# Nanobody replacements at a helix and loop of an isochorismatase-like protein

An aspartate in a surface loop placed a negative charge among the nonpolar side chains of this site on an isochorismatase-like domain-containing protein. The starting nanobody (VHH) covered that loop and a neighbouring helix. All structures and outcomes described here came from a structural model and, though plausible, have not been confirmed by measurement.

Target sequence: MKKQALVIIDIQNDITKNYKEIIGNINKAIAWAVGSNIHVIYIKHNNLSAGTRTFKPGTPGTELVSDMDIVSRNIFTKSKGNALTSEAFADFIKKNEICEFFIAGADAIACVKSTCYNMAKSGYTVHVLSDCITSYDKRKIDEMLQYYESKGCSVEKLSEIIGSTINPEC

Starting nanobody: EVQLVESGGGLVQPGRSLTLSCAASGFTFSDRLVGWYRQAPGKQRELVAAIRSEEIIYADSVKGRFTISRDNAKNSIYLQMNSLRPEDTALYYCAALNREEPGFYWGQGTQVTVSS

Backbone model:
Amino acid sequence: MKKQALVIIDIQNDITKNYKEIIGNINKAIAWAVGSNIHVIYIKHNNLSAGTRTFKPGTPGTELVSDMDIVSRNIFTKSKGNALTSEAFADFIKKNEICEFFIAGADAIACVKSTCYNMAKSGYTVHVLSDCITSYDKRKIDEMLQYYESKGCSVEKLSEIIGSTINPEC
Amino acid sequence: EVQLVESGGGLVQPGRSLTLSCAASGFTFSDRLVGWYRQAPGKQRELVAAIRSEEIIYADSVKGRFTISRDNAKNSIYLQMNSLRPEDTALYYCAALNREEPGFYWGQGTQVTVSS
Repeated sequence: MKKQALVIIDIQNDITKNYKEIIGNINKAIAWAVGSNIHVIYIKHNNLSAGTRTFKPGTPGTELVSDMDIVSRNIFTKSKGNALTSEAFADFIKKNEICEFFIAGADAIACVKSTCYNMAKSGYTVHVLSDCITSYDKRKIDEMLQYYESKGCSVEKLSEIIGSTINPEC
Repeated sequence: EVQLVESGGGLVQPGRSLTLSCAASGFTFSDRLVGWYRQAPGKQRELVAAIRSEEIIYADSVKGRFTISRDNAKNSIYLQMNSLRPEDTALYYCAALNREEPGFYWGQGTQVTVSS
């Protein structure tokens, strides 16, 4: 029945305080998704690279931030930028026949970029929520919004989505 | 025992006002996402208004007409609905974030019907 998903990428304790400004907007998107009968999905990054210290599996840095509302058990891990490389997430998408994604999270120039590109390339409808994504380098956000559009994604503010009707069919 | 008890629904003429109330027991509204959702016949449920901490969210269709408020001392939330329109006709649900497991507590709903 639910064929749309809000996908919240990498909002975990090891993000810097520079990402805090979108947490409030992400919680608004979650409230919207609950009302709209849309899957709420949390993507956790596990950094498996030697020589780095953030997002390491089994550390508090990998946990979802406490200020974010957790409204579902749909929590999937990945170790690469593209969230579709998570087998559990890919299986969930297939099982539920998900065709349309609303994207939130970080980083706009990294995991969000890779995931949006690959979702669009795979034929999914992708909406990037521009006030629910951010980057450690705020100056790059406008360029990335143009990039997502150039790859076939829609870029929309959350306020533009809250008032719209969700088509339950693909 | 967790309960959400809604009241204040009814039949009203266009342009009139209603106040919905929701009292919680078995948990507190403070420090969690709480709000009002509605579902019209044949439509998906939609967010009307919600409060989280100090932030308030309204659907665009109700901004300027509806006001959500929370009284933590009475463990209650309210929805003041002014300038009601026929398209506001729906079953209105009180909801709160469940902190014991992922999901929401939901009330049974109170019907609001706006008709001549």

Numbering is sequential along each chain and follows no antibody scheme. At the start, the binder's framework lay against target A31, V34 and G35, its CDR2 reached the aspartate, D69, and its CDR3 followed the target loop from D69 to R73. Each trial made replacements in the template, meaning the best binder so far, and was compared with it.

## CDR2 and CDR3 along the target loop

Trial 1 changed R to K at position 52 in CDR2 and P to D at position 102 in CDR3, giving a far poorer predicted binder. In the template, R52 formed a salt bridge with target D69, hydrogen-bonded to the backbone of D67 and lay against N27, while binder P102 rested on target I70, S72 and R73. The variant could not be placed reliably, and neither replacement could be singled out as the cause.

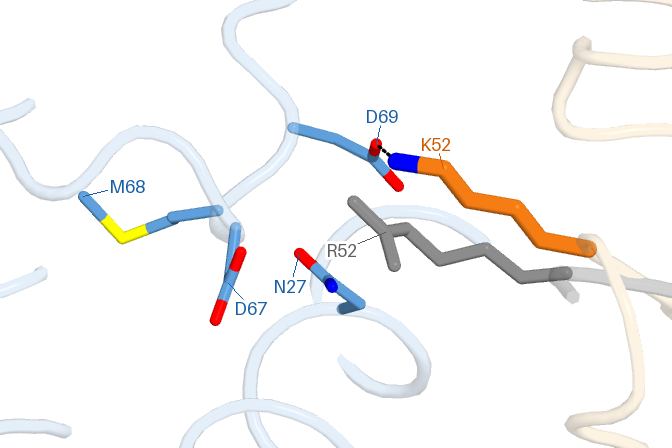
R to K at position 52 is shown near target N27, D67 and D69, with the old side chain gray, the new one orange and target residues blue. Throughout, dashed lines are the polar contacts of just the one model drawn; a bond that most other predictions lack is treated as absent in the text.

In trial 2, R to S at position 32 in CDR1 and P to R at position 102 made the modelled interaction stronger, and the variant became the template. Position 32 had no consistent target contact in either form. Binder R102 lay against target I70, and binder L97 gained contact with V71, but two framework hydrogen bonds and the salt bridge from binder E101 to target R73 disappeared. These contacts did not readily explain the gain.

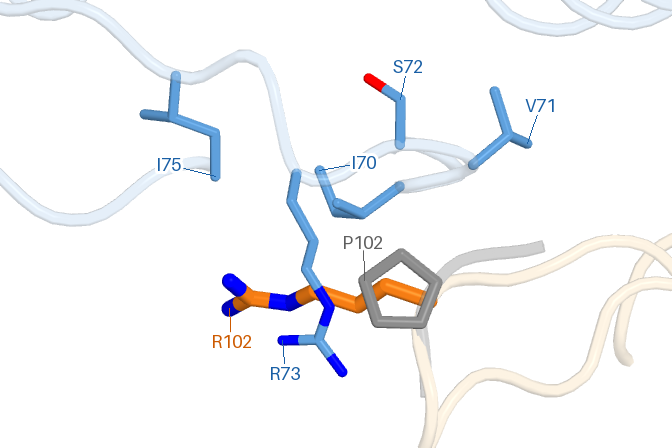
P to R at position 102 is shown beside target I70, V71, S72 and R73.

Trial 3 combined E to L at position 101 with F to L at position 104, both in CDR3, and the modelled interaction became much weaker. E101 had made a backbone hydrogen bond to target R73, and binder F104 had bridged target V34 and V71. No dependable bound structure emerged. Leucine may have been too small to span both valines, although its effect was not isolated.

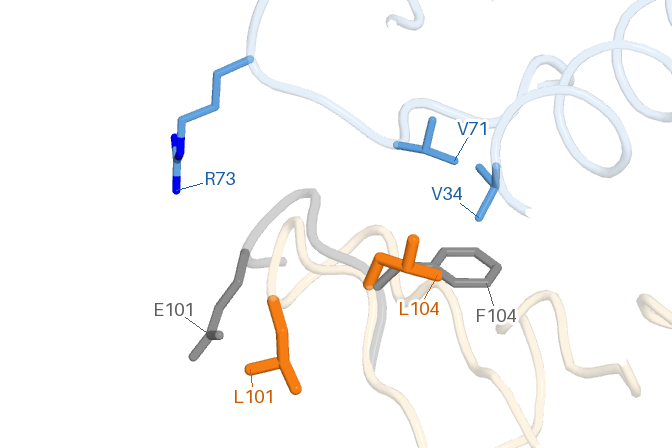
E to L at position 101 and F to L at position 104 are overlaid on the earlier design's pose, with target V34, V71 and R73.

G to P at position 103, together with F to L at position 104, produced a far poorer predicted binder in trial 4. G103 had only grazed target V71, and the variant's position on the target was uncertain. The replacement shared with trial 3 suggested a need for the aromatic ring, but proline could also have distorted CDR3.

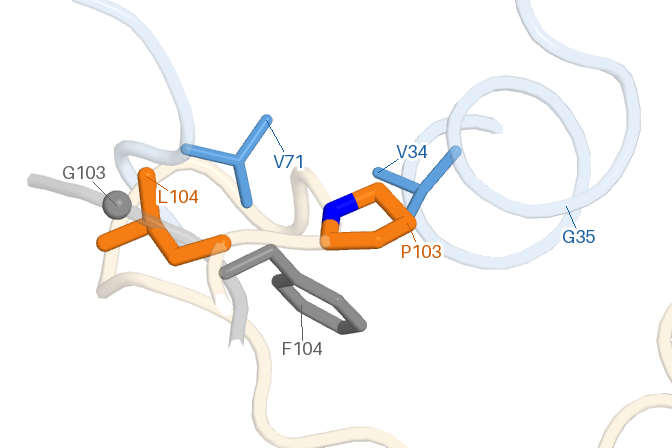
G to P at position 103 and F to L at position 104 are overlaid on the earlier design's pose, with target V34, G35 and V71.

## The edges of the interface

Trial 5 introduced A to L at position 59 in CDR2 and E to H at position 101, leaving the modelled interaction essentially unchanged. The larger L59 settled against target I162, which alanine had hardly reached, and binder I57 joined it. H101 lacked the earlier backbone hydrogen bond to target R73. The effects may have cancelled or both been small, and the template was kept.

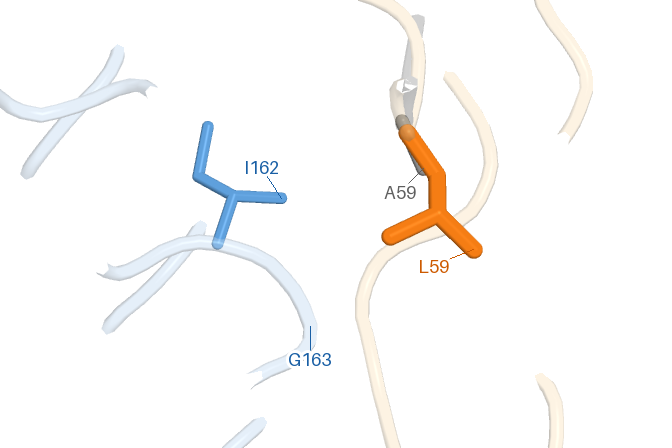
A to L at position 59 is shown near target I162 and G163.

A single replacement, G to A at position 103, gave a better predicted binder in trial 6 and was carried forward. Both residues only brushed target V71, so that contact did not account for the gain. Alanine restricts backbone motion more than glycine and may have steadied CDR3.

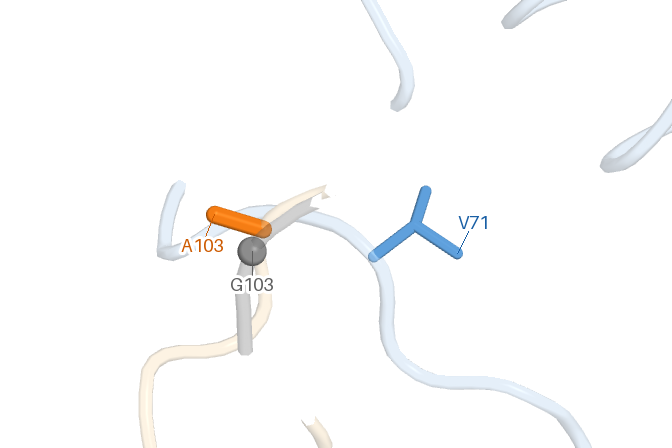
G to A at position 103 is shown beside target V71.

## The target loop from D67 to R73

Trial 7 paired R to K at position 52 with E to Y at position 101, and the modelled interaction got weaker. K52 preserved the bonds to target D67 and D69 but no longer lay against N27. Position 101 remained at the fringe of target R73. Elsewhere, binder I57 gained contact with target I162, and binder Q44 lost contact with I166. Arginine's broad, flat tip may have fitted better than lysine's compact amine, though the tyrosine could have contributed.

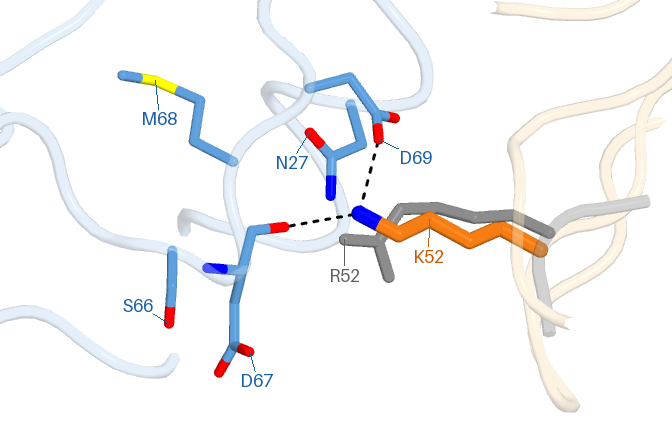
R to K at position 52 is shown with target N27, S66, D67 and D69.

With R to F at position 102, trial 8 yielded a much poorer predicted binder. In the template, R102 lay along target I70 and S72 and formed a main-chain hydrogen bond with S72, despite the nearby positive charge of R73. Phenylalanine touched all three residues but lost that bond, suggesting that backbone alignment mattered more than added packing.

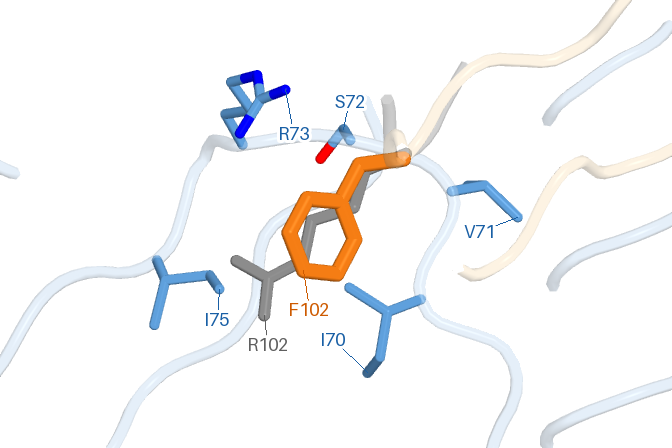
R to F at position 102 is shown against target I70, S72 and R73.

Trial 9 changed L to W at position 97 in CDR3 and made the modelled interaction far weaker. Leucine had fitted against target D69 and V71, whereas the variant had no reliable placement. The bulky indole probably exceeded the available space.

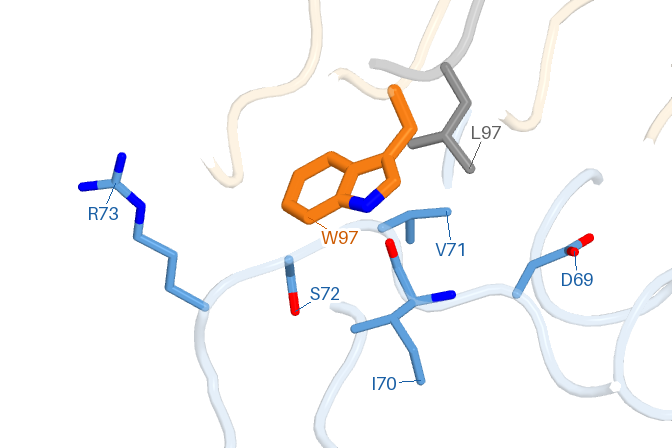
L to W at position 97 is shown beside the target segment from D69 to R73.

R to M at position 102 gave a poorer predicted binder in trial 10. Methionine contacted target I70 and R73 and retained the main-chain bond to S72, which may explain why it cost less than phenylalanine. Why arginine remained preferable beside a like charge was not evident from the contacts.

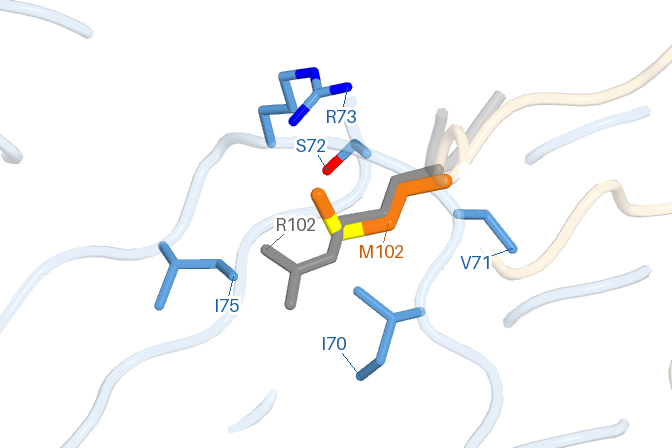
R to M at position 102 is shown with target I70, S72 and R73.

In trial 11, R to P at position 102 restored the starting residue, and the modelled interaction became much weaker. Proline only skimmed target I70, V71 and R73, and the bond to S72 was absent. Its constrained backbone and missing amide hydrogen plausibly hindered main-chain pairing. This result also suggested that R102 had contributed to the gain in trial 2.

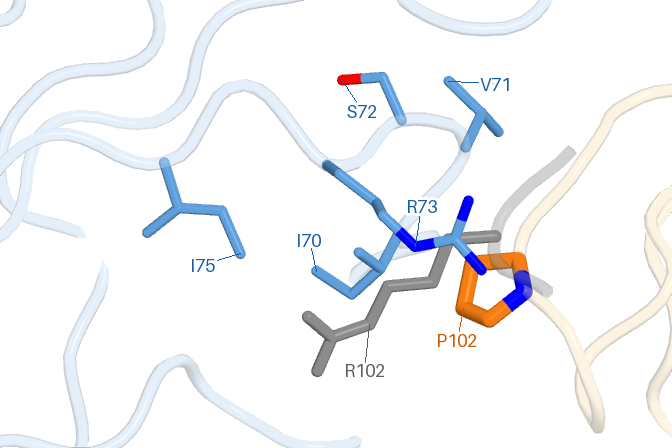
R to P at position 102 is shown near target I70, V71, S72 and R73.

Trial 12 joined R to Q at position 52 with E to D at position 100 in CDR3, producing a far poorer predicted binder. No trustworthy complex was obtained. E100 had scarcely reached target R73, whereas binder R52 had paired with target D69, so removal of the positive charge was the likelier, though unproven, cause.

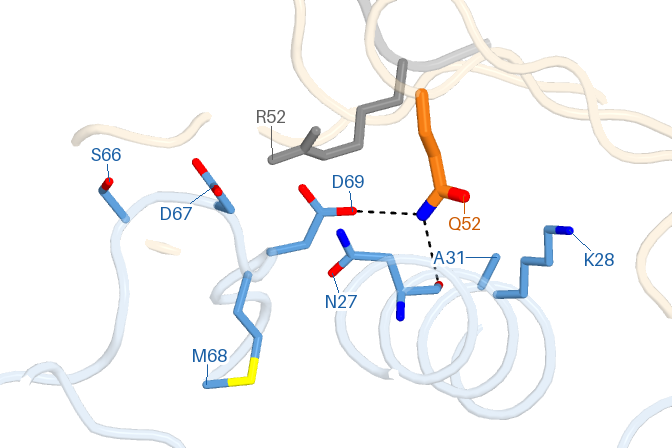
R to Q at position 52 is shown among target N27, S66, D67 and D69.

## CDR2 against the target helix

I to V at position 57 in CDR2 made the modelled interaction stronger in trial 13, and the replacement entered the template. Valine kept isoleucine's contact with target K28, while binder framework residue L47 gained one with target W32. The shorter side chain may have let the helix sit closer.

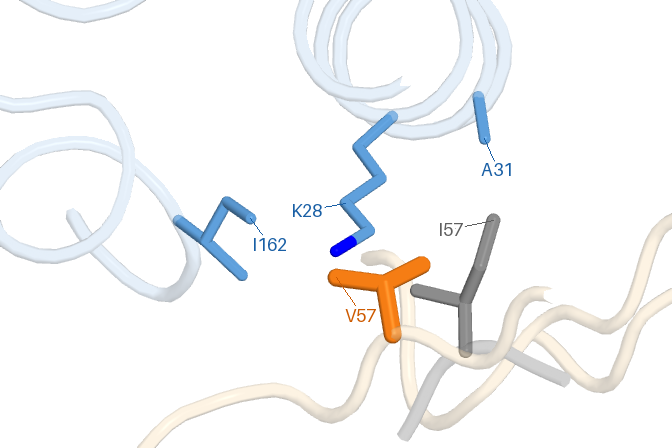
I to V at position 57 is shown with target K28, A31 and I162.

Trial 14 combined A to W at position 50 in CDR2 with R to M at position 102, and the result was a much poorer predicted binder. Alanine had lightly touched target A31, and tryptophan only grazed D69. Binder M102 lay along target I70 to R73 without the main-chain bond. Although binder Q44 gained a hydrogen bond to target S36, binder L33, L47 and R52 lost their contacts with target A31, W32 and N27, respectively. Methionine alone had cost less in an earlier template, so tryptophan may have pushed the helix away.

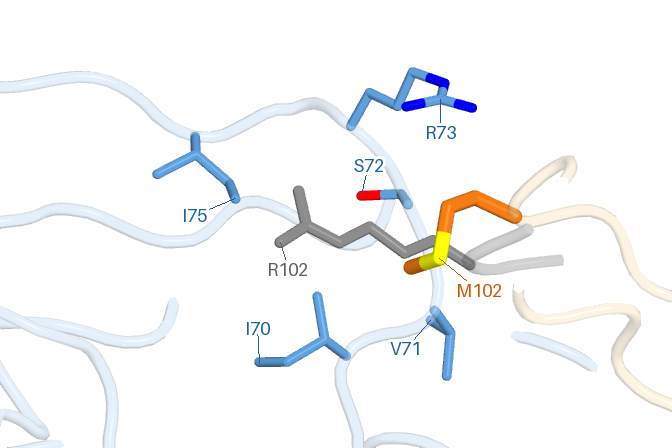
R to M at position 102 is shown along target I70, V71, S72 and R73.

## The base of CDR3 and target D69

In trial 15, S to G at position 30 in CDR1 and L to N at position 97 gave a better predicted binder, which became the template. Position 30 made no lasting target contact before or after. Where leucine had simply rested on target D69 and V71, asparagine hydrogen-bonded to D69 and the backbone of I70 while still touching V71. Binder L33 also gained contact with target I30 and a backbone hydrogen bond to D69, and binder R52 bonded to the backbone of target S66.

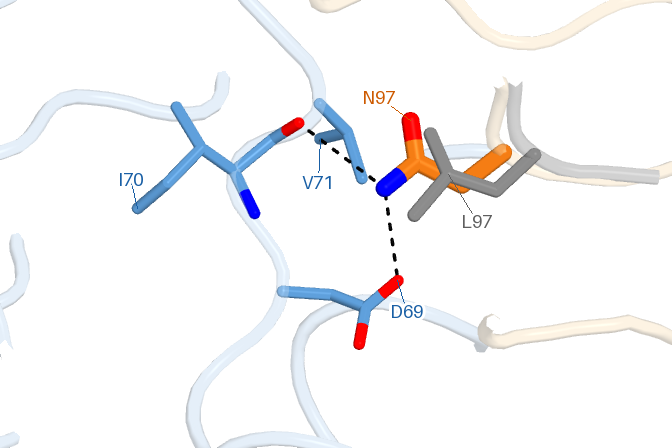
L to N at position 97 is shown beside target D69, I70 and V71.

Trial 16 changed N to L at position 97, and the modelled interaction got weaker. Leucine again lay against target D69 and V71, but asparagine's hydrogen bonds and the new contacts of binder L33 and R52 vanished. Because G30 remained, this comparison isolated the benefit of N97, whose small amide probably satisfied polar groups that leucine merely covered.

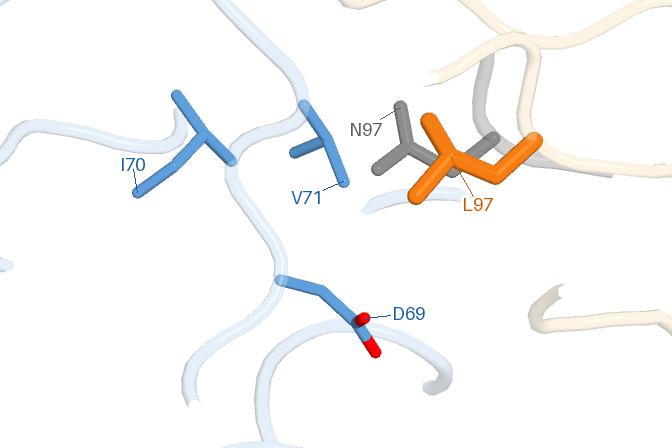
N to L at position 97 is shown with target D69, I70 and V71.

N to I at position 97 and R to I at position 99, both in CDR3, made a far poorer predicted binder in trial 17. I97 behaved like leucine, touching target D69 and V71 without hydrogen bonds, with the same losses at binder L33 and R52. I99 also gave up arginine's hydrogen bond to the backbone of target S66. Either that loss or isoleucine's branching at position 97 could have deepened the decline.

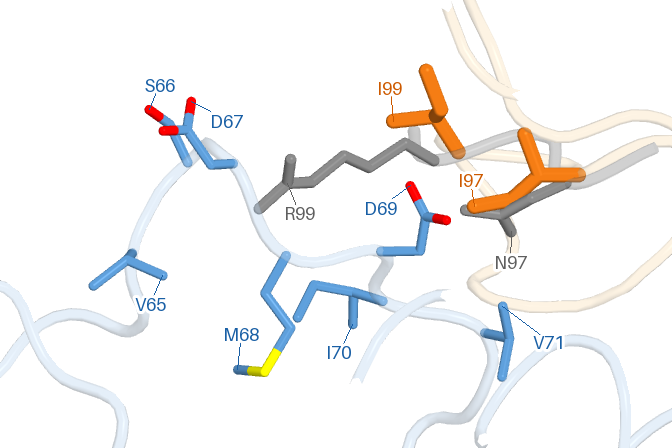
N to I at position 97 and R to I at position 99 are shown along the target segment from V65 to V71.

## The resulting interface and the target's preferences

The best design was that of trial 15, a far better predicted binder than the starting nanobody, with a confidently modelled interface. Its retained replacements were G30, S32, V57, N97, R102 and A103.

Final nanobody: EVQLVESGGGLVQPGRSLTLSCAASGFTFGDSLVGWYRQAPGKQRELVAAIRSEEIVYADSVKGRFTISRDNAKNSIYLQMNSLRPEDTALYYCAANNREERAFYWGQGTQVTVSS

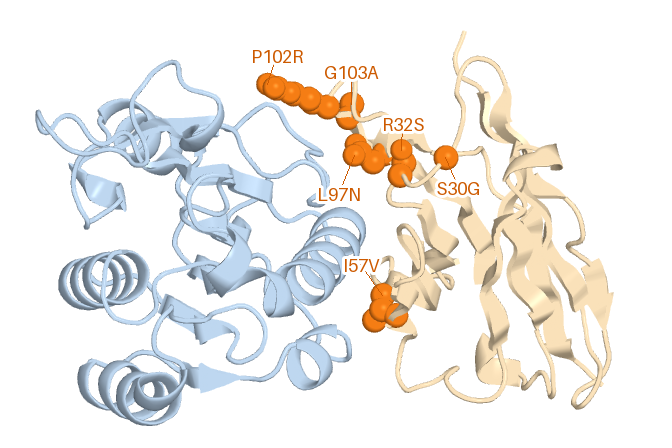
The whole final complex is shown with the target pale blue, the binder pale orange and the side chains that differ from the start as orange spheres.

The predictions favored a binder that surrounded target D69 with polar partners: arginine at position 52 for a salt bridge and asparagine at position 97 for hydrogen bonds. They also favored bonds to the target loop's backbone, made by both these residues and by binder R99 and R102, with alanine preferred over glycine at position 103. On the helix side, the favored design placed binder L33 and L47 against target A31, the aromatic Y37, F104 and W106 around target V34 and G35, and a compact valine at position 57 against target K28.

The predictions disfavored nonpolar or bulky residues at binder position 97, as well as phenylalanine, proline and, less severely, methionine at position 102. On the less certain evidence of paired replacements, they also argued against lysine or glutamine at position 52, tryptophan at position 50 and loss of the aromatic ring at position 104.